Researcher: An arginine projects from a helix at this site on 2-amino-4-hydroxy-6-hydroxymethyldihydropteridine pyrophosphokinase from Acidobacteriota. The binder is a nanobody, numbered sequentially rather than by an antibody scheme.

The target sequence is MPKAAIALGSNLGDRQEHLSQAIQQLSTFGQVLAVSTFRDTAPVGYLDQPHFLNGACLLETGLTPLILLREMLEIERKMGRNRAIVPQKGPRVLDLDLLLYDDLVLHEHGLTLPHPAMHERLFVLEPLAEIAPEWVHPVLHSTIAELRDSLS

The starting nanobody is QVQLQESGGGLVQAGGSLRLSCAVSGSLSSDSIMDWYRQAPGKQRELVASLFPGGITYYADSVKGRFTITRDNAKNTVYLQMNSLKPEDTAVYYCHAIDLAGHHRRDPSYYWGQGTQVTVSS

Predicted starting complex, target first:
């Protein structure tokens, strides 16, 4: 069964509840193997918004990467239900990012794996290193723990 | 600035066919996912079909083998061909787009059309 690493974020409303609900919905597509602690982080880029709560989880799933992406996008849509026209830069009920899928390297159909920015983002690498420190990034050939340490 | 406009809905007898069109005005990136959703009275809006960049498709189980999503890039139009229609397919159908450009951030852009009514009589 393939194993996926997923980053989660929220900076709107009950952030803890939103991340917990997202993980519950992800569990309908497989087995959640691990969930990191959640960390309060300052916004990056657009500073006029609330702090994020960020975390990561590992999901064992039979879904292909594209189908998993589509289901993750649907979770985000459902969680943001009352924001049919979403501000481009505003607060987010839920952000989900597909980071890794086994050791697969792909760039097709709107999906890039490994996630093209994960190695630059401490708010991704810290929670991921908590639950998968030894996972090797298949392009950079470094462990998640090593990538986190390079930014610390 | 991106607008989605559906057309092609109407009344059709069970077993019939309709083709919905979604005209896209403005620019979506080449990394956009195009979707059709539907919402029956009293039901939540549900995903019916998706077209990923490069032509990979997804269909809800309830419509597999009967519905086909396609895109004509020259006309900047997305279609939903609906065959073997059933009364259960009666709904407002919405065109939807997710623009995945902007990997620099976590900012997919989401666009909705206004919807077009499909009514399938028994």
């Amino acid at each position: 069964m393939p194993k996926a690493a997923i980053a989660l974020g929220s900076n709107l409303g009950d952030r803890q509840e939103h991340l917990s609900q997202a993980i519950q919905q992800l569990s309908t597509f497989g087995q959640v193997l691990a969930v990191s602690t959640f960390r309060d982080t300052a916004p990056v880029g657009y500073l006029d918004q609330p702090h994020f709560l960020n975390g990561a989880c590992l999901l064992e799933t039979g879904l292909t990467p594209l189908i998993l992406l589509r289901e993750m996008l649907e979770i985000e849509r459902k969680m943001g239900r009352n924001r049919a026209i979403v501000p481009q830069k505003g607060p987010r009920v839920l952000d989900l990012d597909l980071l890794l899928y086994d050791d697969l390297v792909l760039h097709e159909h709107g999906l890039t794996l490994p996630h093209p920015a994960m190695h630059e983002r401490l708010f991704v690498l810290e929670p991921l290193a908590e639950i998968a420190p030894e996972w090797v990034h298949p392009v950079l050939h470094s462990t998640i723990a090593e990538l986190r340490d390079s930014l610390s | 600035q991106v607008q989605l406009q559906e057309s092609g809905g109407g009344l059709v007898q069970a077993g019939g066919s309709l083709r919905l069109s979604c005209a896209v005005s403005g620019s979506l990136s080449s990394d956009s996912i195009m979707d059709w959703y539907r919402q029956a009275p009293g039901k939540q809006r549900e995903l019916v079909a998706s077209l990923f960049p490069g032509g990979i498709t997804y269909y809800a189980d309830s419509v597999k083998g009967r519905f086909t999503i396609t895109r004509d890039n020259a006309k900047n139009t997305v279609y939903l061909q609906m065959n073997s229609l059933k009364p259960e397919d009666t709904a407002v159908y919405y065109c939807h787009a997710i623009d995945l450009a902007g990997h620099h951030r976590r900012d997919p852009s989401y666009y909705w059309g206004q919807g077009t009514q499909v009514t399938v009589s028994s």

How do they meet?

Modeller: Every structure and outcome here is a computed prediction, untested by experiment. That arginine, target R70, forms a salt bridge with binder D35, hydrogen-bonds to Y37 and S50, and rests against L47 and F52. CDR2 covers target L66, I67 and H109. In CDR3, R106 pairs with target D95 and D97, and D107 with target R92. This design is our reference until a candidate ranks better.

Researcher: What happens with G54L and R105I?

Modeller: The candidate ranks far worse. In the reference, G54 in CDR2 grazes target H109, and R105 in CDR3 grazes target D97. The edited binder cannot be placed reliably. Leucine may crowd the loop, or the positive charge near D97 may matter, but the effects cannot be separated.

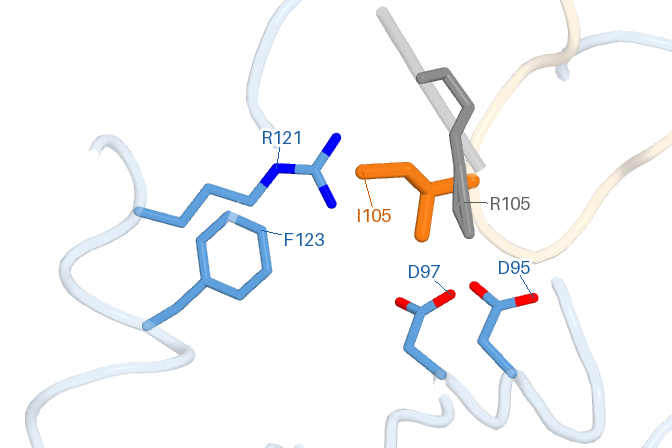
R105I overlaid on the reference pose near target D95, D97, R121 and F123, with the old side chain gray, the new one orange and target residues blue. In every panel, a dashed line is a polar contact in that particular model; some don't hold up in repeat predictions, and the text doesn't count them.

Researcher: And F52Y, G54N and D107Y together?

Modeller: They also rank far worse. F52 in CDR2 lies against target L66 and R70 in the reference, and tyrosine adds a hydroxyl there. G54 also gains a side chain, and D107 loses the charge that pairs with target R92. No dependable pose emerges to show which matters.

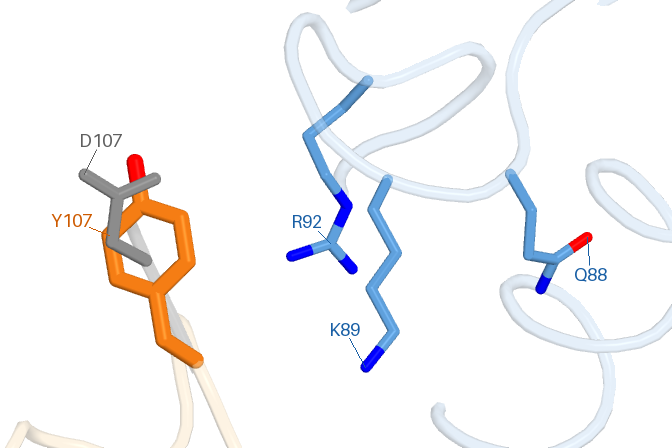
D107Y beside target Q88, K89 and R92.

Researcher: What does D107F do alone?

Modeller: It ranks about the same, so the reference stays. The salt bridge to target R92 gives way to a phenyl ring against target K89, and binder R106 loses its bridge to target D95. Either the new packing compensates, or those charge pairs contribute little.

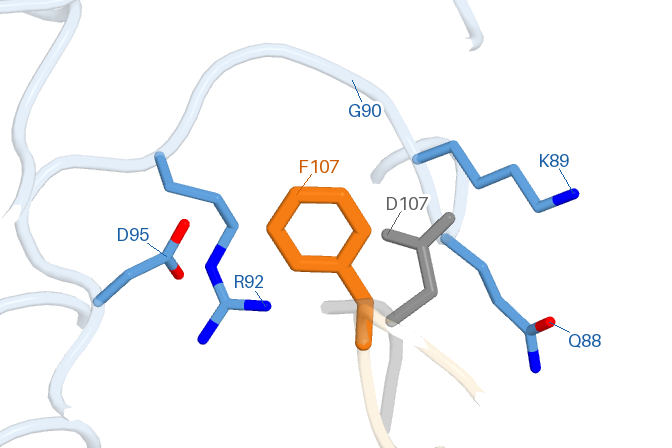
D107F among target Q88, K89, R92 and D95.

Researcher: How about L100P with H104Y, both in CDR3?

Modeller: That pair ranks worse. L100 originally rests on target G110, while H104 only brushes target R121. The candidate's placement is uncertain. Proline shortens the hydrophobic reach and restricts the backbone, which could distort the loop, though it is not tested alone.

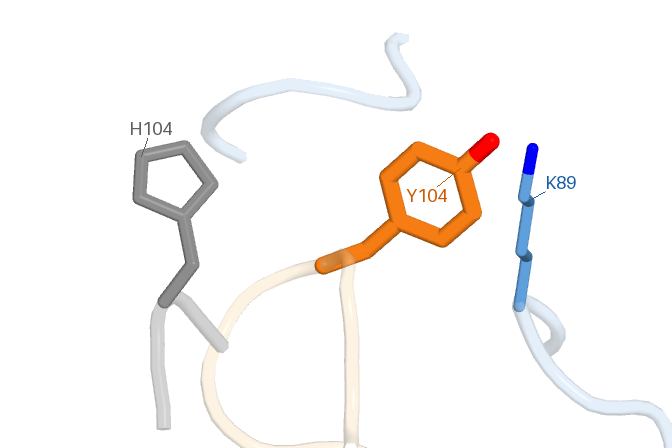
H104Y overlaid on the reference pose, with target K89.

Researcher: Where does Y110E land?

Modeller: It ranks better and becomes the reference. The tyrosine, late in CDR3, skims target L73 and E76, whereas the glutamate lightly meets target R77. Binder Y58 gains a hydrogen bond to target E71, and I56 loses its packing against target H109. An acid plausibly suits the nearby arginine, but such faint contact explains little.

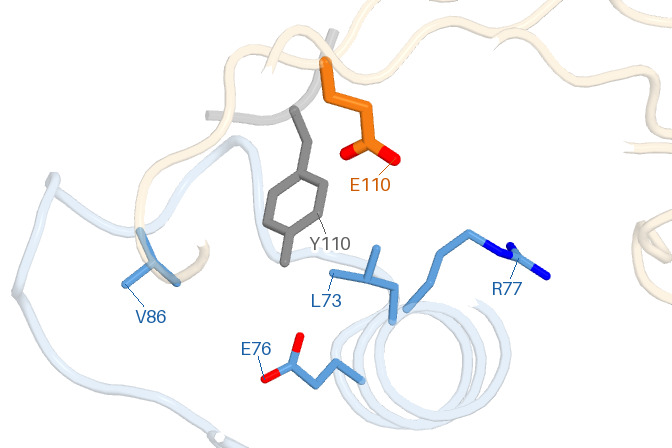
Y110E near target L73, E76, R77 and V86.

Researcher: From there, what about G54E, L100R and D107S?

Modeller: This combination ranks far worse, with no trustworthy pose. It puts an acid beside target H109, replaces the leucine on target G110 with a long cation, and removes the carboxylate now bridging to target K89 and R92. Since D107F is tolerated, I suspect the other edits more.

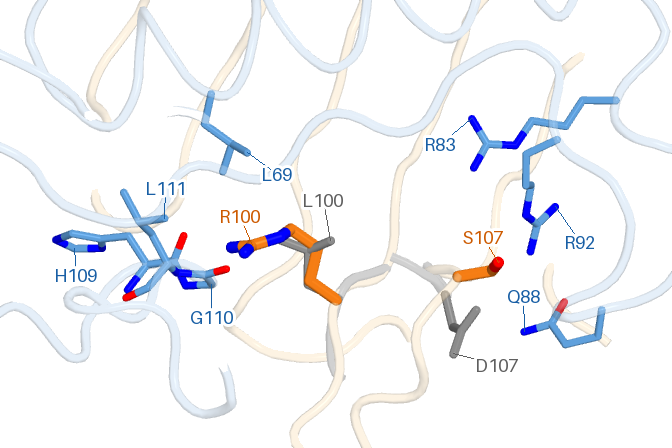
D107S and L100R overlaid on the reference pose, with target L69, Q88, R92, H109 and G110.

Researcher: What is the result for S50H?

Modeller: Far worse, from that edit alone. S50 in CDR2 hydrogen-bonds to target R70, which other binder side chains closely surround. The candidate has no reliable placement. Histidine can form hydrogen bonds too, so the likely trouble is fitting its ring into a space suited to serine.

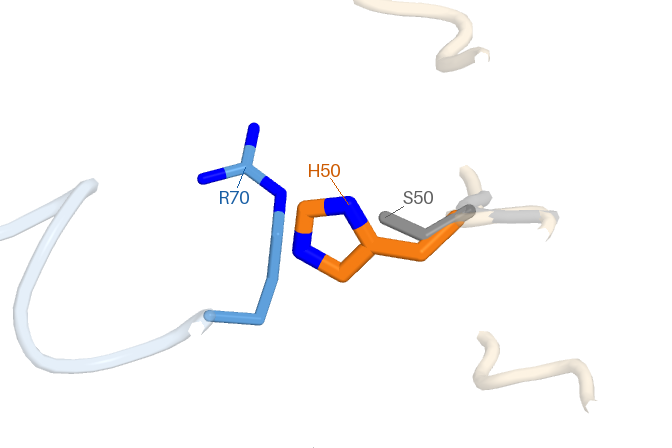
S50H overlaid on the reference pose beside target R70.

Researcher: And P108L with S109H?

Modeller: The pair ranks better, and both edits carry forward. Neither original CDR3 residue holds a steady contact. L108 now brushes target L73 and R81, while the binder's H109 remains unengaged. Binder I56 regains target H109, and F52 loses contact with target I67. Replacing proline may let the loop settle differently, but the direct contacts offer little explanation.

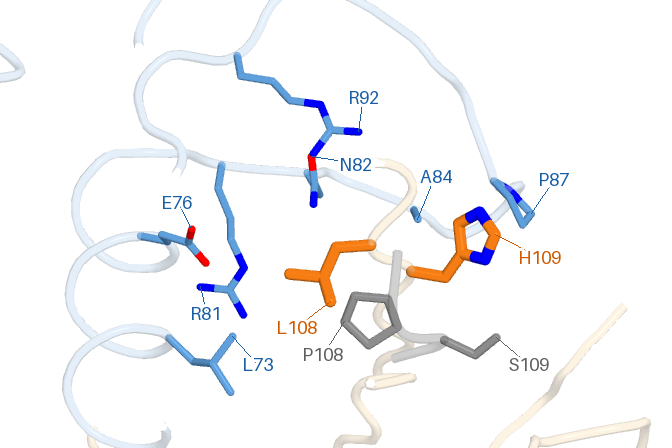
P108L and S109H with target L73, E76, R81 and R92.

Researcher: How do G54A and H104Y fare?

Modeller: They rank level with the reference and are not kept. Alanine grazes target H109 as glycine does. By now, binder H104 lies against target H115 and P116, hydrogen-bonding to H115 and, through its backbone, R121. Tyrosine keeps that packing but bonds to the backbone of target T112 instead. Binder F52 regains target I67, while P53, I56 and R106 give up contacts, so gains and losses may cancel. Tolerance of H104Y here casts more suspicion on the earlier L100P.

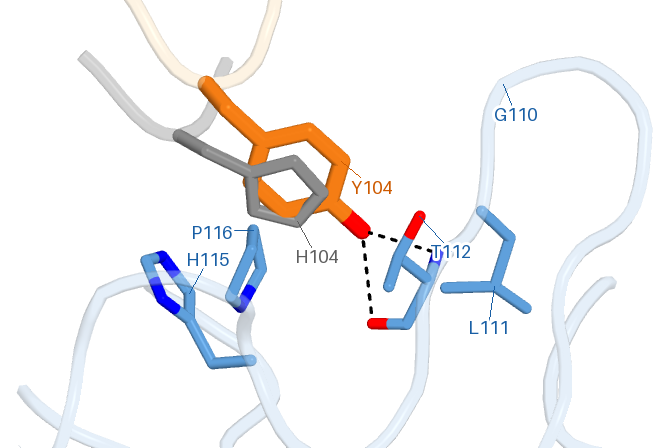
H104Y near target T112, H115 and P116.

Researcher: What about G102A with H104R?

Modeller: This candidate ranks better and takes over as the reference. R104 keeps the contact with target P116 and the backbone bond to R121, but trades target H115 for a hydrogen bond to the backbone of G110. Arginine's long reach and donor groups suit a backbone carbonyl. Binder H103 also engages target L73 and E76, and P53 settles against target G110, although Y37 loses its bond to R70. Position 102 has no lasting contact either way, yet alanine could shape the loop, so the credit stays with the pair.

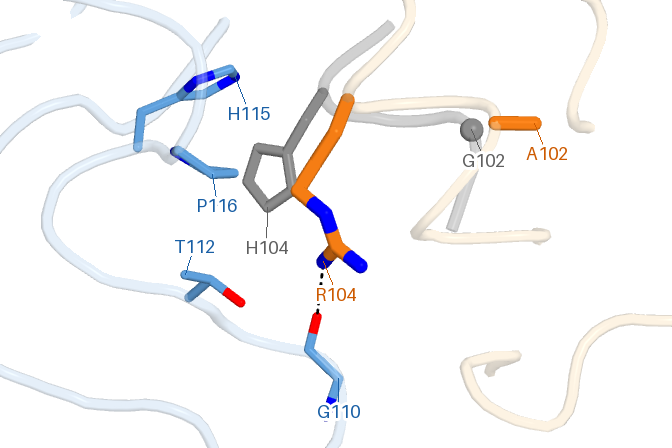
H104R and G102A with target G110, T112, H115 and P116.

Researcher: Suppose the edits are Y58L, D107N and L108R.

Modeller: Together they rank better, and all are kept. In CDR2, Y58 lies against target I67, while leucine meets both I67 and R70, plausibly suiting their nonpolar carbons. D107 only grazes target R92 at this stage, and asparagine has no steady partner. L108 has drifted out of contact, whereas R108 rests against target Q88. Binder R106 adds a hydrogen bond to target N54. No single edit can be credited.

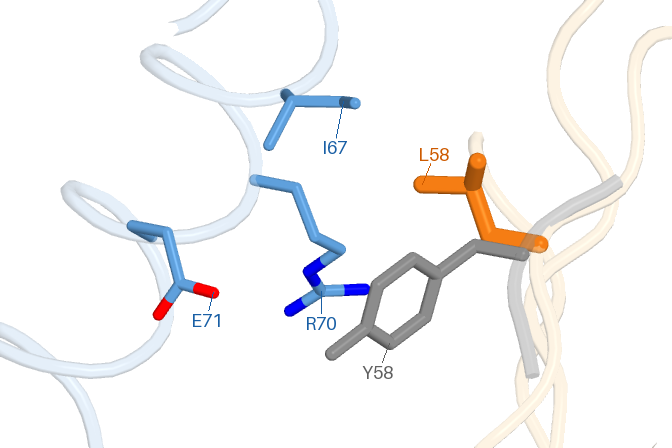
Y58L beside target I67, R70 and E71.

Researcher: What does L58S do at that same position?

Modeller: It ranks worse. Serine loses leucine's packing against target I67 and R70 and finds nothing to replace it. Because this edit stands alone, it supports the inference that position 58 needs enough hydrophobic bulk to reach the helix.

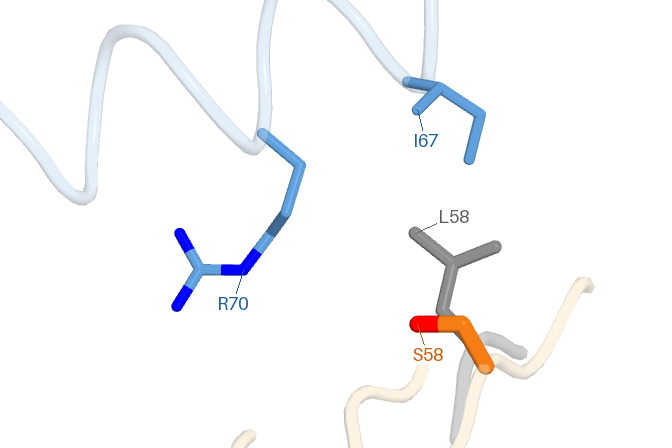
L58S beside target I67 and R70.

Researcher: And F52L with E110H?

Modeller: The candidate ranks worse. L52 keeps phenylalanine's partners, target L66 and R70, and adds I67, while H110 loses the light contact with target R77. Binder D31 and I33 gain contacts, but P53 loses its backbone bond to target H109 and its packing against G110, and I56 leaves target L66. The aromatic ring may help position the rest of CDR2, though E110H could contribute.

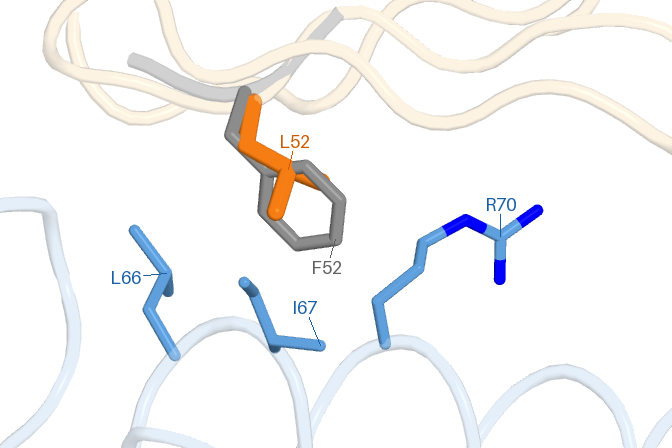
F52L with target L66, I67 and R70, the old binder overlaid on the new pose.

Researcher: How does S50H do alongside I98F?

Modeller: It ranks far worse, and the complex is unresolved. The serine bonded to target R70 and the CDR3 isoleucine against target L73 both become rings. S50H alone is already damaging in an earlier reference, so this says little about phenylalanine at 98.

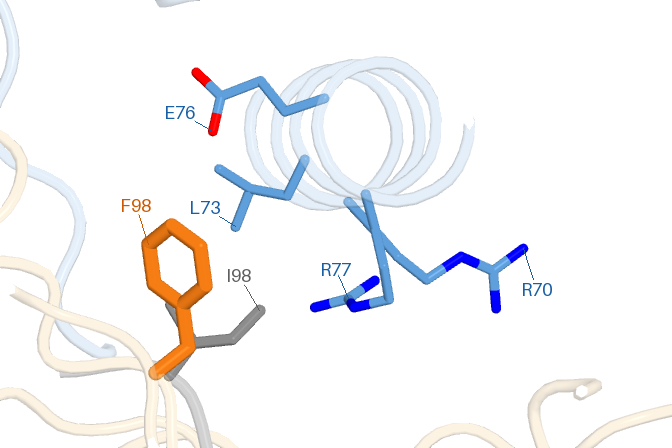
I98F among target R70, L73, E76 and R77.

Researcher: What comes of D35N, R106Y and E110I?

Modeller: That set ranks far worse, without a credible pose. D35N in CDR1 removes the charge paired with target R70. In the reference, R106 bridges to target D97, hydrogen-bonds to N54 and lies against D95 and F123. Tyrosine would relieve its closeness to positively charged target R121, but cannot form the bridge. E110I removes the acid near target R77. Lost charge pairing is a reasonable explanation, with each edit's share unknown.

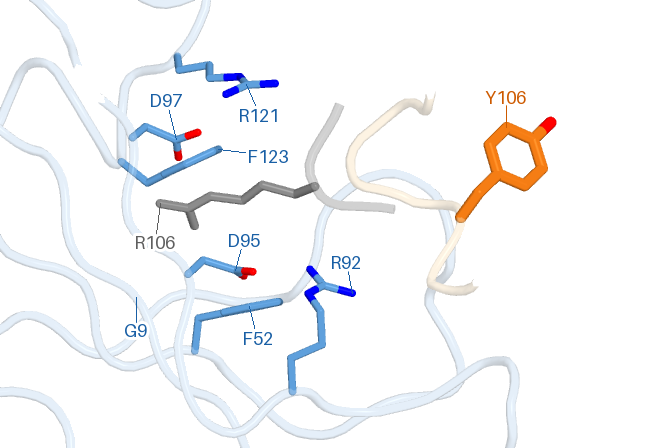
R106Y overlaid on the reference pose, with target R92, D95, D97, R121 and F123.

Researcher: And F52L with R105S?

Modeller: They rank worse. The pose shifts, and serine loses R105's faint contact with target R121. L52 again meets target L66, I67 and R70, with the same gains at binder D31 and I33 and the same losses at P53 and I56. That repetition points toward phenylalanine supporting CDR2, although F52L never appears alone.

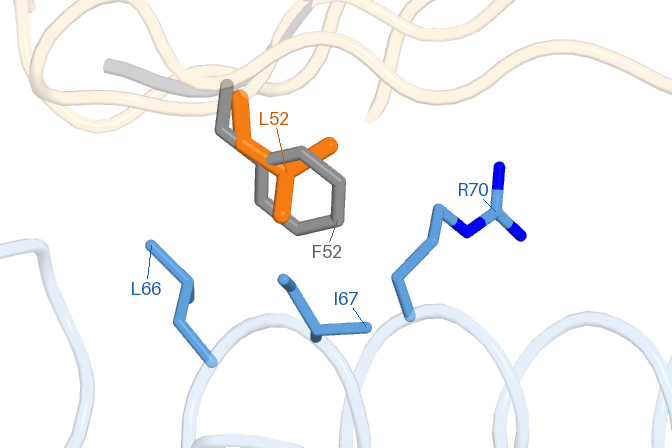
F52L near target L66, I67 and R70, with the old binder superimposed on the new pose.

Researcher: Which design is best overall?

Modeller: The one carrying Y58L, G102A, H104R, D107N, P108R, S109H and Y110E. It ranks far better than the start, and its interface is predicted with confidence.

Its sequence is QVQLQESGGGLVQAGGSLRLSCAVSGSLSSDSIMDWYRQAPGKQRELVASLFPGGITLYADSVKGRFTITRDNAKNTVYLQMNSLKPEDTAVYYCHAIDLAAHRRRNRHEYWGQGTQVTVSS

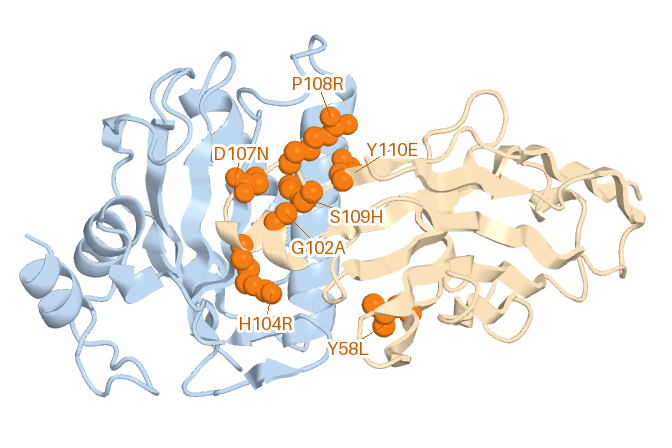
The whole final complex, with the target pale blue, the binder pale orange and side chains that differ from the start as orange spheres.

Researcher: So what does this target want from a binder?

Modeller: The predictions favor enclosing target R70 with an acid at binder position 35, a small hydrogen-bonding residue at 50, and hydrophobic L47, F52 and L58. Binder I56, I98 and L100 extend the nonpolar cover over target L66, L73 and L69, while P53 meets the target's H109 loop.

In CDR3, they favor H103 against target E76, R104 reaching the backbone of target G110, and R106 paired with target D97. Glutamate is preferred to tyrosine at binder 110, while the acid at 107 appears dispensable.

The clearest things to avoid are histidine at 50 and shrinking 58 to serine. With less certainty, because the edits come in groups, the predictions also disfavor replacing F52 or L100, going larger than alanine at 54, and removing the charges at 35, 105 and 106.